The starting design was a 67-residue helical minibinder set against an Asp23/Gls24 family envelope stress response protein from Actinomycetes.

Target sequence: MTGNPEPAGFGELADRIAQAARDCSGVADLAAGPSGNAGTYLPGRIVRGVVLRDTEVEIHVVARYGPPLPEVAAQVQRAVAPLVPGGAVHVAIDDIVDDTVDDTVDDTATPEPSPRADPG

Starting design: SPPAWFIALIRIIERKIRKGELKLVIKILRRQMGVILEAEKTMGERTRRTPRAMYYQLLRRLKAALA

Predicted starting complex, target first:
Amino acid sequence: MTGNPEPAGFGELADRIAQAARDCSGVADLAAGPSGNAGTYLPGRIVRGVVLRDTEVEIHVVARYGPPLPEVAAQVQRAVAPLVPGGAVHVAIDDIVDDTVDDTVDDTATPEPSPRADPG
Amino acid sequence: SPPAWFIALIRIIERKIRKGELKLVIKILRRQMGVILEAEKTMGERTRRTPRAMYYQLLRRLKAALA
């Protein structure tokens, strides 16, 4: 029993994948996909956002707005890859949320005055 | 062809504009400016504008579209 960590079931693997994705600093949460039903369906529960297939895993996340999105995708891929050795990891970003307090967004108000406004 | 993350970003922004979340859209665009510029280069865009000019142009178009 000790030393046999073969996947005991899809549920345990899905749970570990979900937690690894949530632990990524660029990820705010897992997401349900565009149709609202992405997940691993188990007796009595669903692991949202983790879709296990034969040769790949698809992970749907909500990204934080700060990091560049390609970096978020790469972060999740690196965190999940050890859990699915030899498998492909596909990351889908379903949404972006703001979980910081930053409301200084109007520094674009630099006026572009018309070169000449004088009626001549 | 555009990268998958860029397509996702555009779809997310469009949805947020429809929901009226303009402040968040501006924050997202400001934070993503560098990768947006690089994506435009790989898509063969003919723009010769600086990244800052592109960002301001995008903001103006978003504000106008939401009147």

The binder met the target through its first two helices. On the first, W5 and L9 lay against target L69, while I12, R15 and K16 addressed the target's D94 to I96 stretch, mostly an acidic strand. On the second, I28 rested on target I96, and K27, R31, Q32 and V35 followed the target from the Y65 loop to P70. All structures and binding effects described here were calculated, and none was tested by experiment.

## Candidate 1: position 24

The first mutation was L to F at position 24, in the second helix, where leucine only grazed target I96 and D98. The candidate was predicted to bind more tightly and became the working design. The pose shifted, and F24 packed against target Y65, I96, V97 and D98. The larger ring probably filled space between loop and strand that leucine had left open.

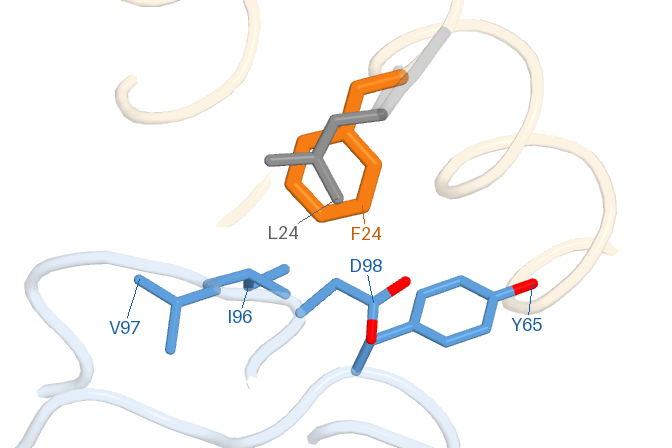
L to F at position 24 beside target Y65, I96, V97 and D98, with the old side chain gray, the new one orange and target residues blue. Dashes in these pictures mark polar contacts in a single prediction; the discussion ignores those that don't recur across predictions.

## Candidate 2: position 42

T to G at position 42 removed a second-helix side chain with no consistent target contact. Predicted affinity was essentially unchanged, and threonine stayed. Glycine made no lasting contact either, so the interface apparently had little to gain or lose here.

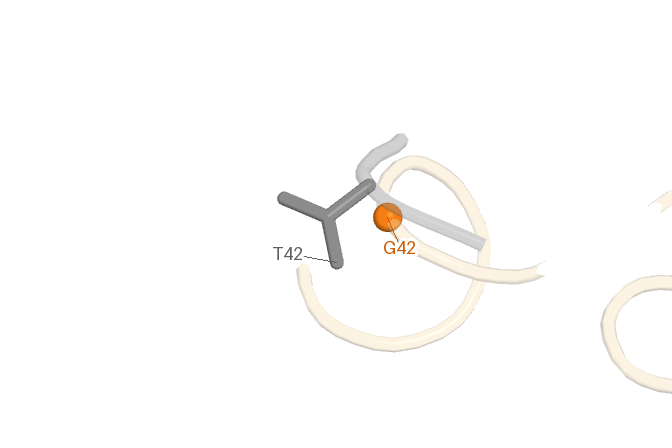
T to G at position 42, with no target residue near enough to show.

## Candidate 3: positions 16 and 31

This candidate combined K to Y at position 16 with R to L at position 31. K16 had formed a salt bridge with target D95 and hydrogen-bonded to the I96 backbone; R31 had packed on target Y65 and G66 and bonded to the G66 backbone. The calculation disfavored the pair, and neither was kept.

Y16 lay against D95 and hydrogen-bonded to it, while L31 retained only the packing. Binder A8 gained contact with target I93, but F24 lost Y65. Giving up the salt bridge and backbone bonds plausibly hurt, though the cost could not be divided between the mutations.

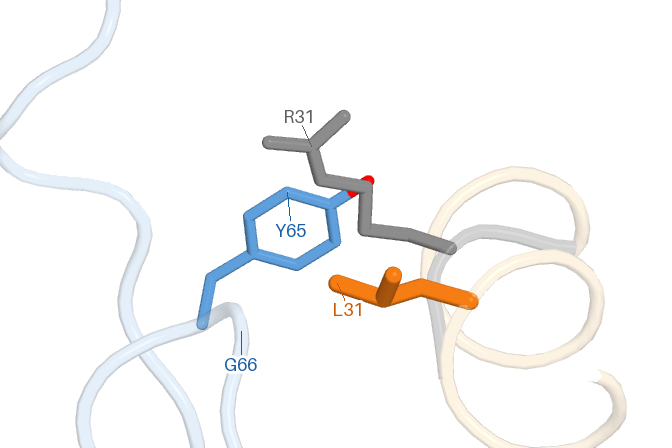
R to L at position 31 near target Y65 and G66, with the old binder superposed on the new pose.

## Candidate 4: position 12

I to K at position 12 replaced a first-helix residue that lay across target I93, D94, D95 and I96. Predicted affinity fell sharply, and the mutation was dropped. The model could not place this binder with confidence, so its contacts were unknown. Despite the nearby aspartates, a flexible, charged side chain presumably could not replace isoleucine's compact, nonpolar fit.

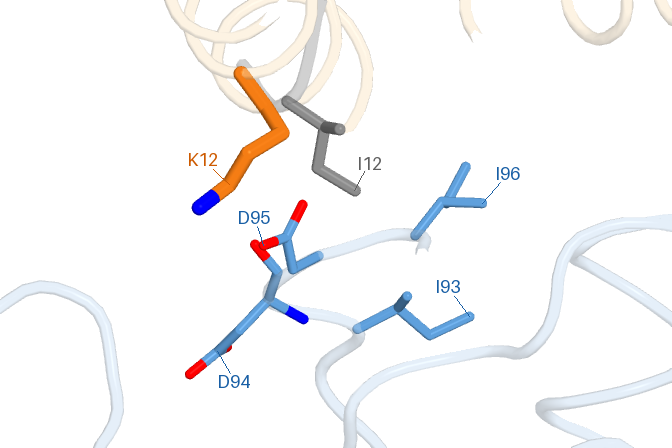
I to K at position 12, overlaid on the earlier pose beside target I93 to I96.

## Candidate 5: position 12

Next came I to W at position 12, putting a large aromatic ring where isoleucine covered target I93 to I96. The calculation strongly disfavored it, and isoleucine stayed. Again no reliable pose emerged. Hydrophobic character alone seemed insufficient, perhaps because the ring was the wrong size and shape for the site.

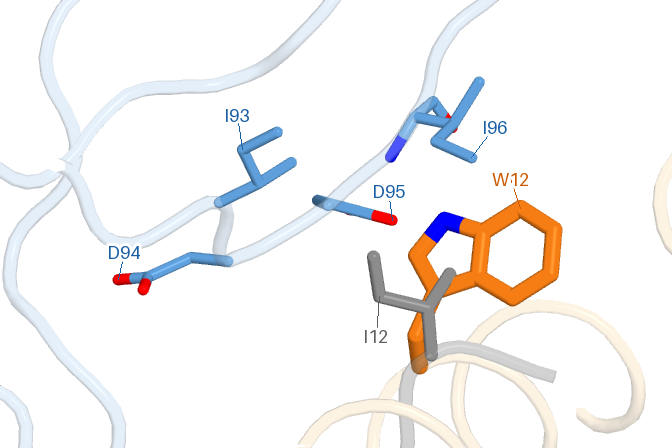
I to W at position 12, overlaid on the earlier pose beside target I93 to I96.

## Candidate 6: position 13

I to V at position 13 shortened a first-helix residue that had no regular contact with the target. Predicted affinity rose, and V13 joined F24 in the working design. Valine stayed clear of the target too, so contacts did not explain the gain; a change in the binder's own packing was one possibility.

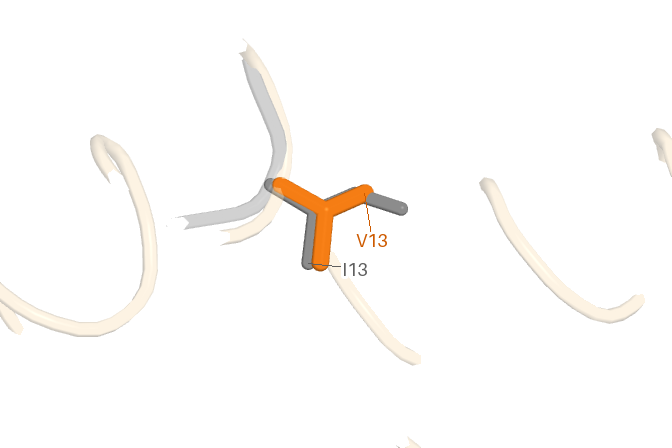
I to V at position 13, with no target residue within drawing range.

## Candidate 7: position 12

I to L at position 12 kept the size of the side chain resting on target I93 to I96 but moved its branch point. This candidate was predicted to bind far more weakly and was set aside. Leucine still touched D94, D95 and I96 but missed I93, and binder R15 lost its salt bridge to D95. The site appeared to depend on isoleucine's particular shape, which may also have helped position the neighboring charge pair.

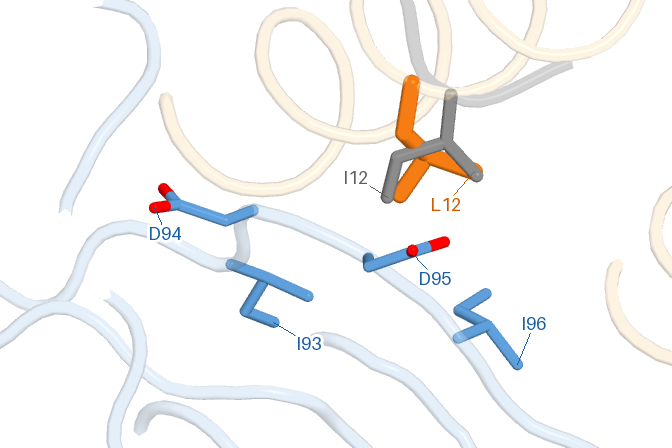
I to L at position 12 against target I93, D94, D95 and I96.

## Candidate 8: position 16

K to H at position 16 replaced the lysine that paired with target D95 and bonded to the I96 backbone. Weaker binding was predicted, so lysine remained. Histidine managed only a hydrogen bond to D95, and binder F24 again lost target Y65. Like tyrosine, the shorter, mostly neutral histidine probably lacked the combination of charge and flexible reach needed to engage both partners.

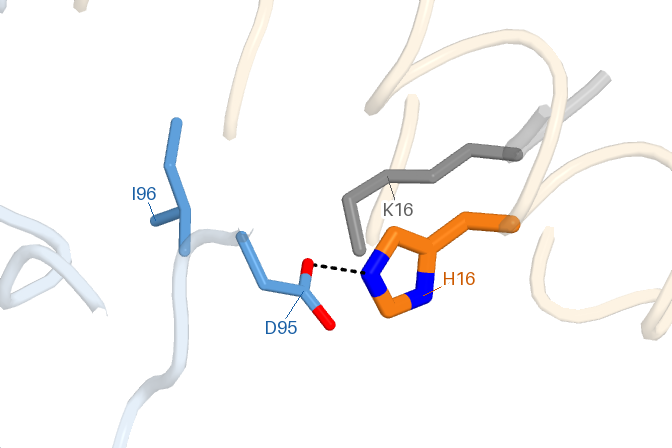
K to H at position 16 beside target D95 and I96.

## Candidate 9: position 27

K to A at position 27 trimmed a second-helix residue that packed on target Y65 and formed a salt bridge with D98. The calculation was about neutral, and the working design kept lysine. A27 still touched Y65 and hydrogen-bonded to it through its own backbone. The lost salt bridge may have been worth little, or the new bond may have offset it.

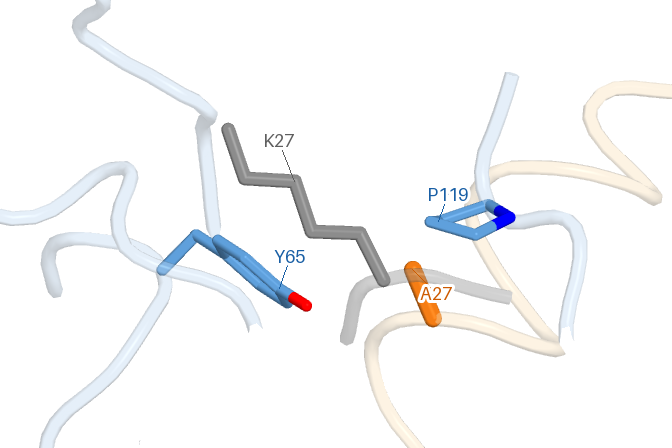
K to A at position 27 with target Y65 and P119, the old binder superposed on the new pose.

## Candidate 10: position 9

L to Y at position 9 enlarged a first-helix residue that rested on target L69. Predicted affinity dropped steeply, and leucine was retained. Tyrosine still packed on L69, but binder Q32 lost its hydrogen bond to that residue's backbone. The bulkier, more polar ring may have crowded a spot where both helices met the target.

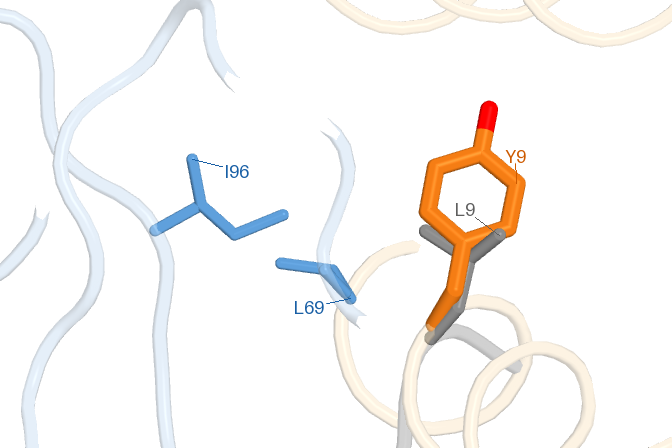
L to Y at position 9 near target L69 and I96.

## Candidate 11: position 40

E to M at position 40 removed a negative charge from the second helix, at a site without persistent target contact. The calculation favored this mutation, and it was carried forward. Methionine formed no stable contact either, leaving the gain unexplained by the interface. Less negative charge might have suited the acidic target, but that was conjecture.

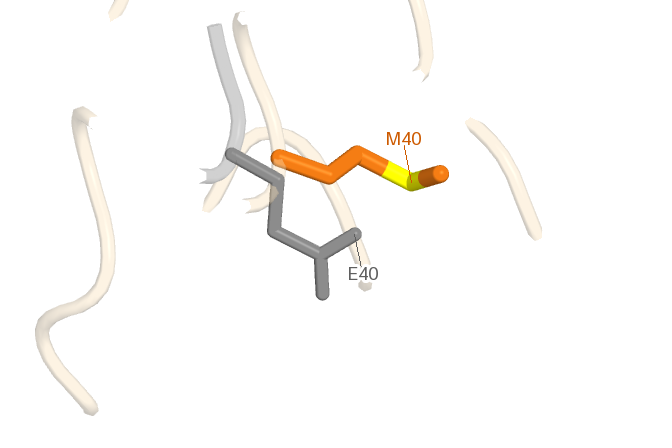
E to M at position 40, with no target residue close enough to draw.

## Candidate 12: positions 51 and 58

P to M at position 51 and L to A at position 58 both fell in the third helix, where neither original residue engaged the target consistently. Together they were predicted to tighten binding, and both entered the working design. The new residues also stayed off the interface. An effect on the binder's fold was possible, but the contacts gave no explanation, and neither mutation could be credited alone.

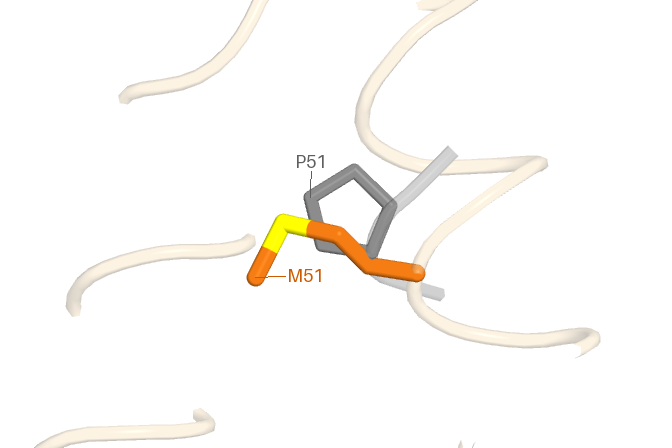
P to M at position 51, with no target residue near enough to appear.

## Candidate 13: position 31

R to H at position 31 changed a residue that now packed on target Y65 and G66 and hydrogen-bonded to Y65 and the G66 backbone. Predicted affinity fell, and arginine stayed. Histidine preserved the packing and the G66 bond but lost the bond to Y65. Arginine's length and multiple hydrogen-bond donors probably served this loop better than either histidine or the earlier leucine.

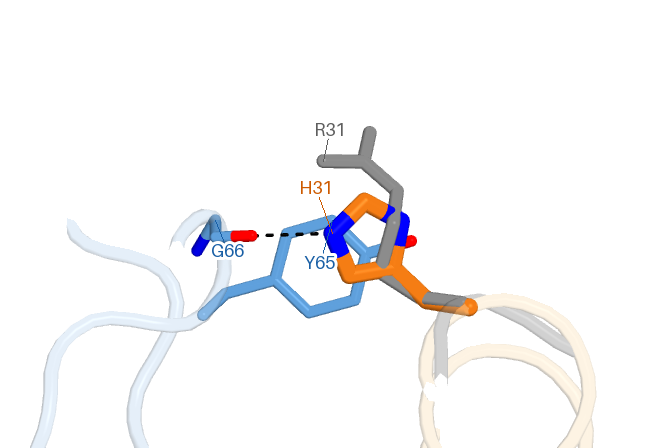
R to H at position 31 near target Y65 and G66, with the old binder superposed on the new pose.

## Candidate 14: position 5

W to V at position 5 shrank the side chain covering target L69 and P70 near the start of the first helix. The candidate was predicted to bind more weakly and was not adopted. Valine touched the same residues, and binder Q32 added packing on L69. Even so, the small side chain likely buried less of this nonpolar patch than tryptophan had.

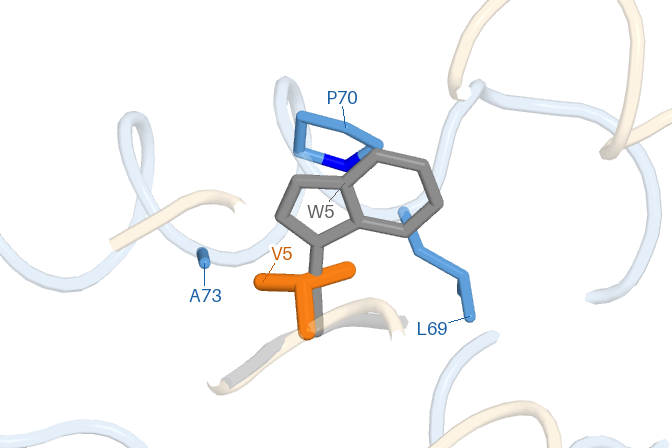
W to V at position 5 beside target L69, P70 and A73.

## Candidate 15: position 12

I to A at position 12 reduced the side chain spanning target I93 to I96 to a methyl group. A large fall in predicted affinity followed, and the working design was unchanged. Alanine only brushed D95 and I96, presumably leaving a gap. With lysine, tryptophan and leucine also strongly disfavored, the simplest reading was a site that needed both isoleucine's volume and its shape.

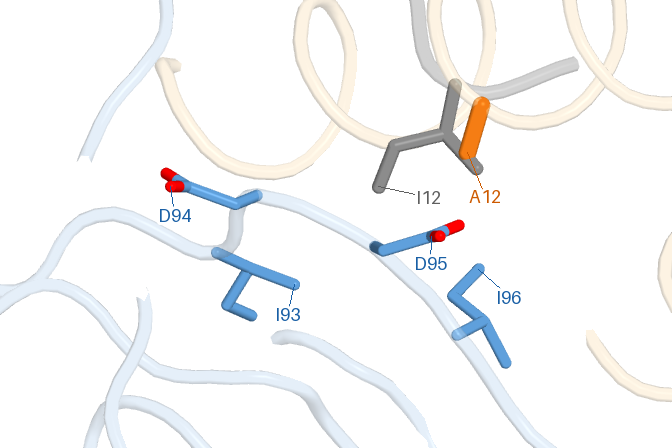
I to A at position 12 against target I93, D94, D95 and I96.

## Candidate 16: positions 8 and 32

A to V at position 8 came with Q to Y at position 32. A8 had touched target I93, while Q32 had packed on target P68 and hydrogen-bonded to the backbone of P67 and L69. The pair was heavily disfavored by the calculation and discarded.

V8 kept I93, and Y32 lay on G66 to P68, bonding to the G66 and P67 backbone. However, the pose shifted, separating binder W5 from target L69, I12 from I93, and I28 from I96. Added bulk may have displaced the helices, though either mutation could have been responsible.

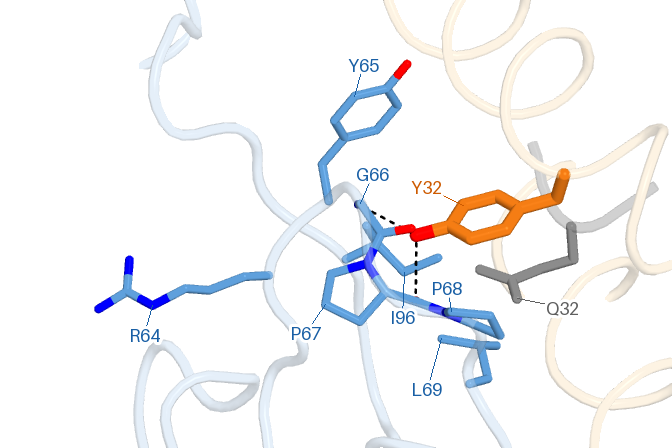
Q to Y at position 32 among target R64 to L69 and I96.

## The resulting design

Candidate 12 was the best overall, carrying V13, F24, M40, M51 and A58. It was predicted to bind far more tightly than the starting design, with a confidently modeled interface.

Final design: SPPAWFIALIRIVERKIRKGELKFVIKILRRQMGVILEAMKTMGERTRRTMRAMYYQALRRLKAALA

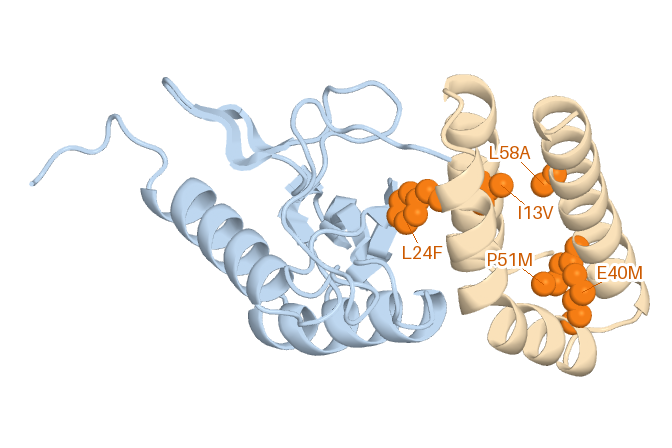
The final complex, with the target pale blue, the binder pale orange and side chains differing from the start as orange spheres.

## What this target wanted

The predictions favored a closely fitted nonpolar surface: isoleucine at binder position 12 against target I93 to I96, phenylalanine at 24 between Y65 and I96 to D98, and a large aromatic at 5 with leucine at 9 over L69. A8, I28 and V35 completed the packing, though none was varied alone.

Around this surface, they favored long, positive hydrogen-bond donors, with lysine at 16 for target D95 and the I96 backbone, and arginine at 31 for Y65 and G66. R15 also paired with D95 and Q32 bonded to the backbone of P67 and L69, whereas the charge at 27 appeared dispensable. The other retained mutations lay off the interface and gave no clear chemical rule.

The calculations argued most strongly against replacing I12, even with leucine, and against adding bulk at 9 or at 8 and 32 together. They also disfavored shrinking W5 or trading K16 or R31 for histidine.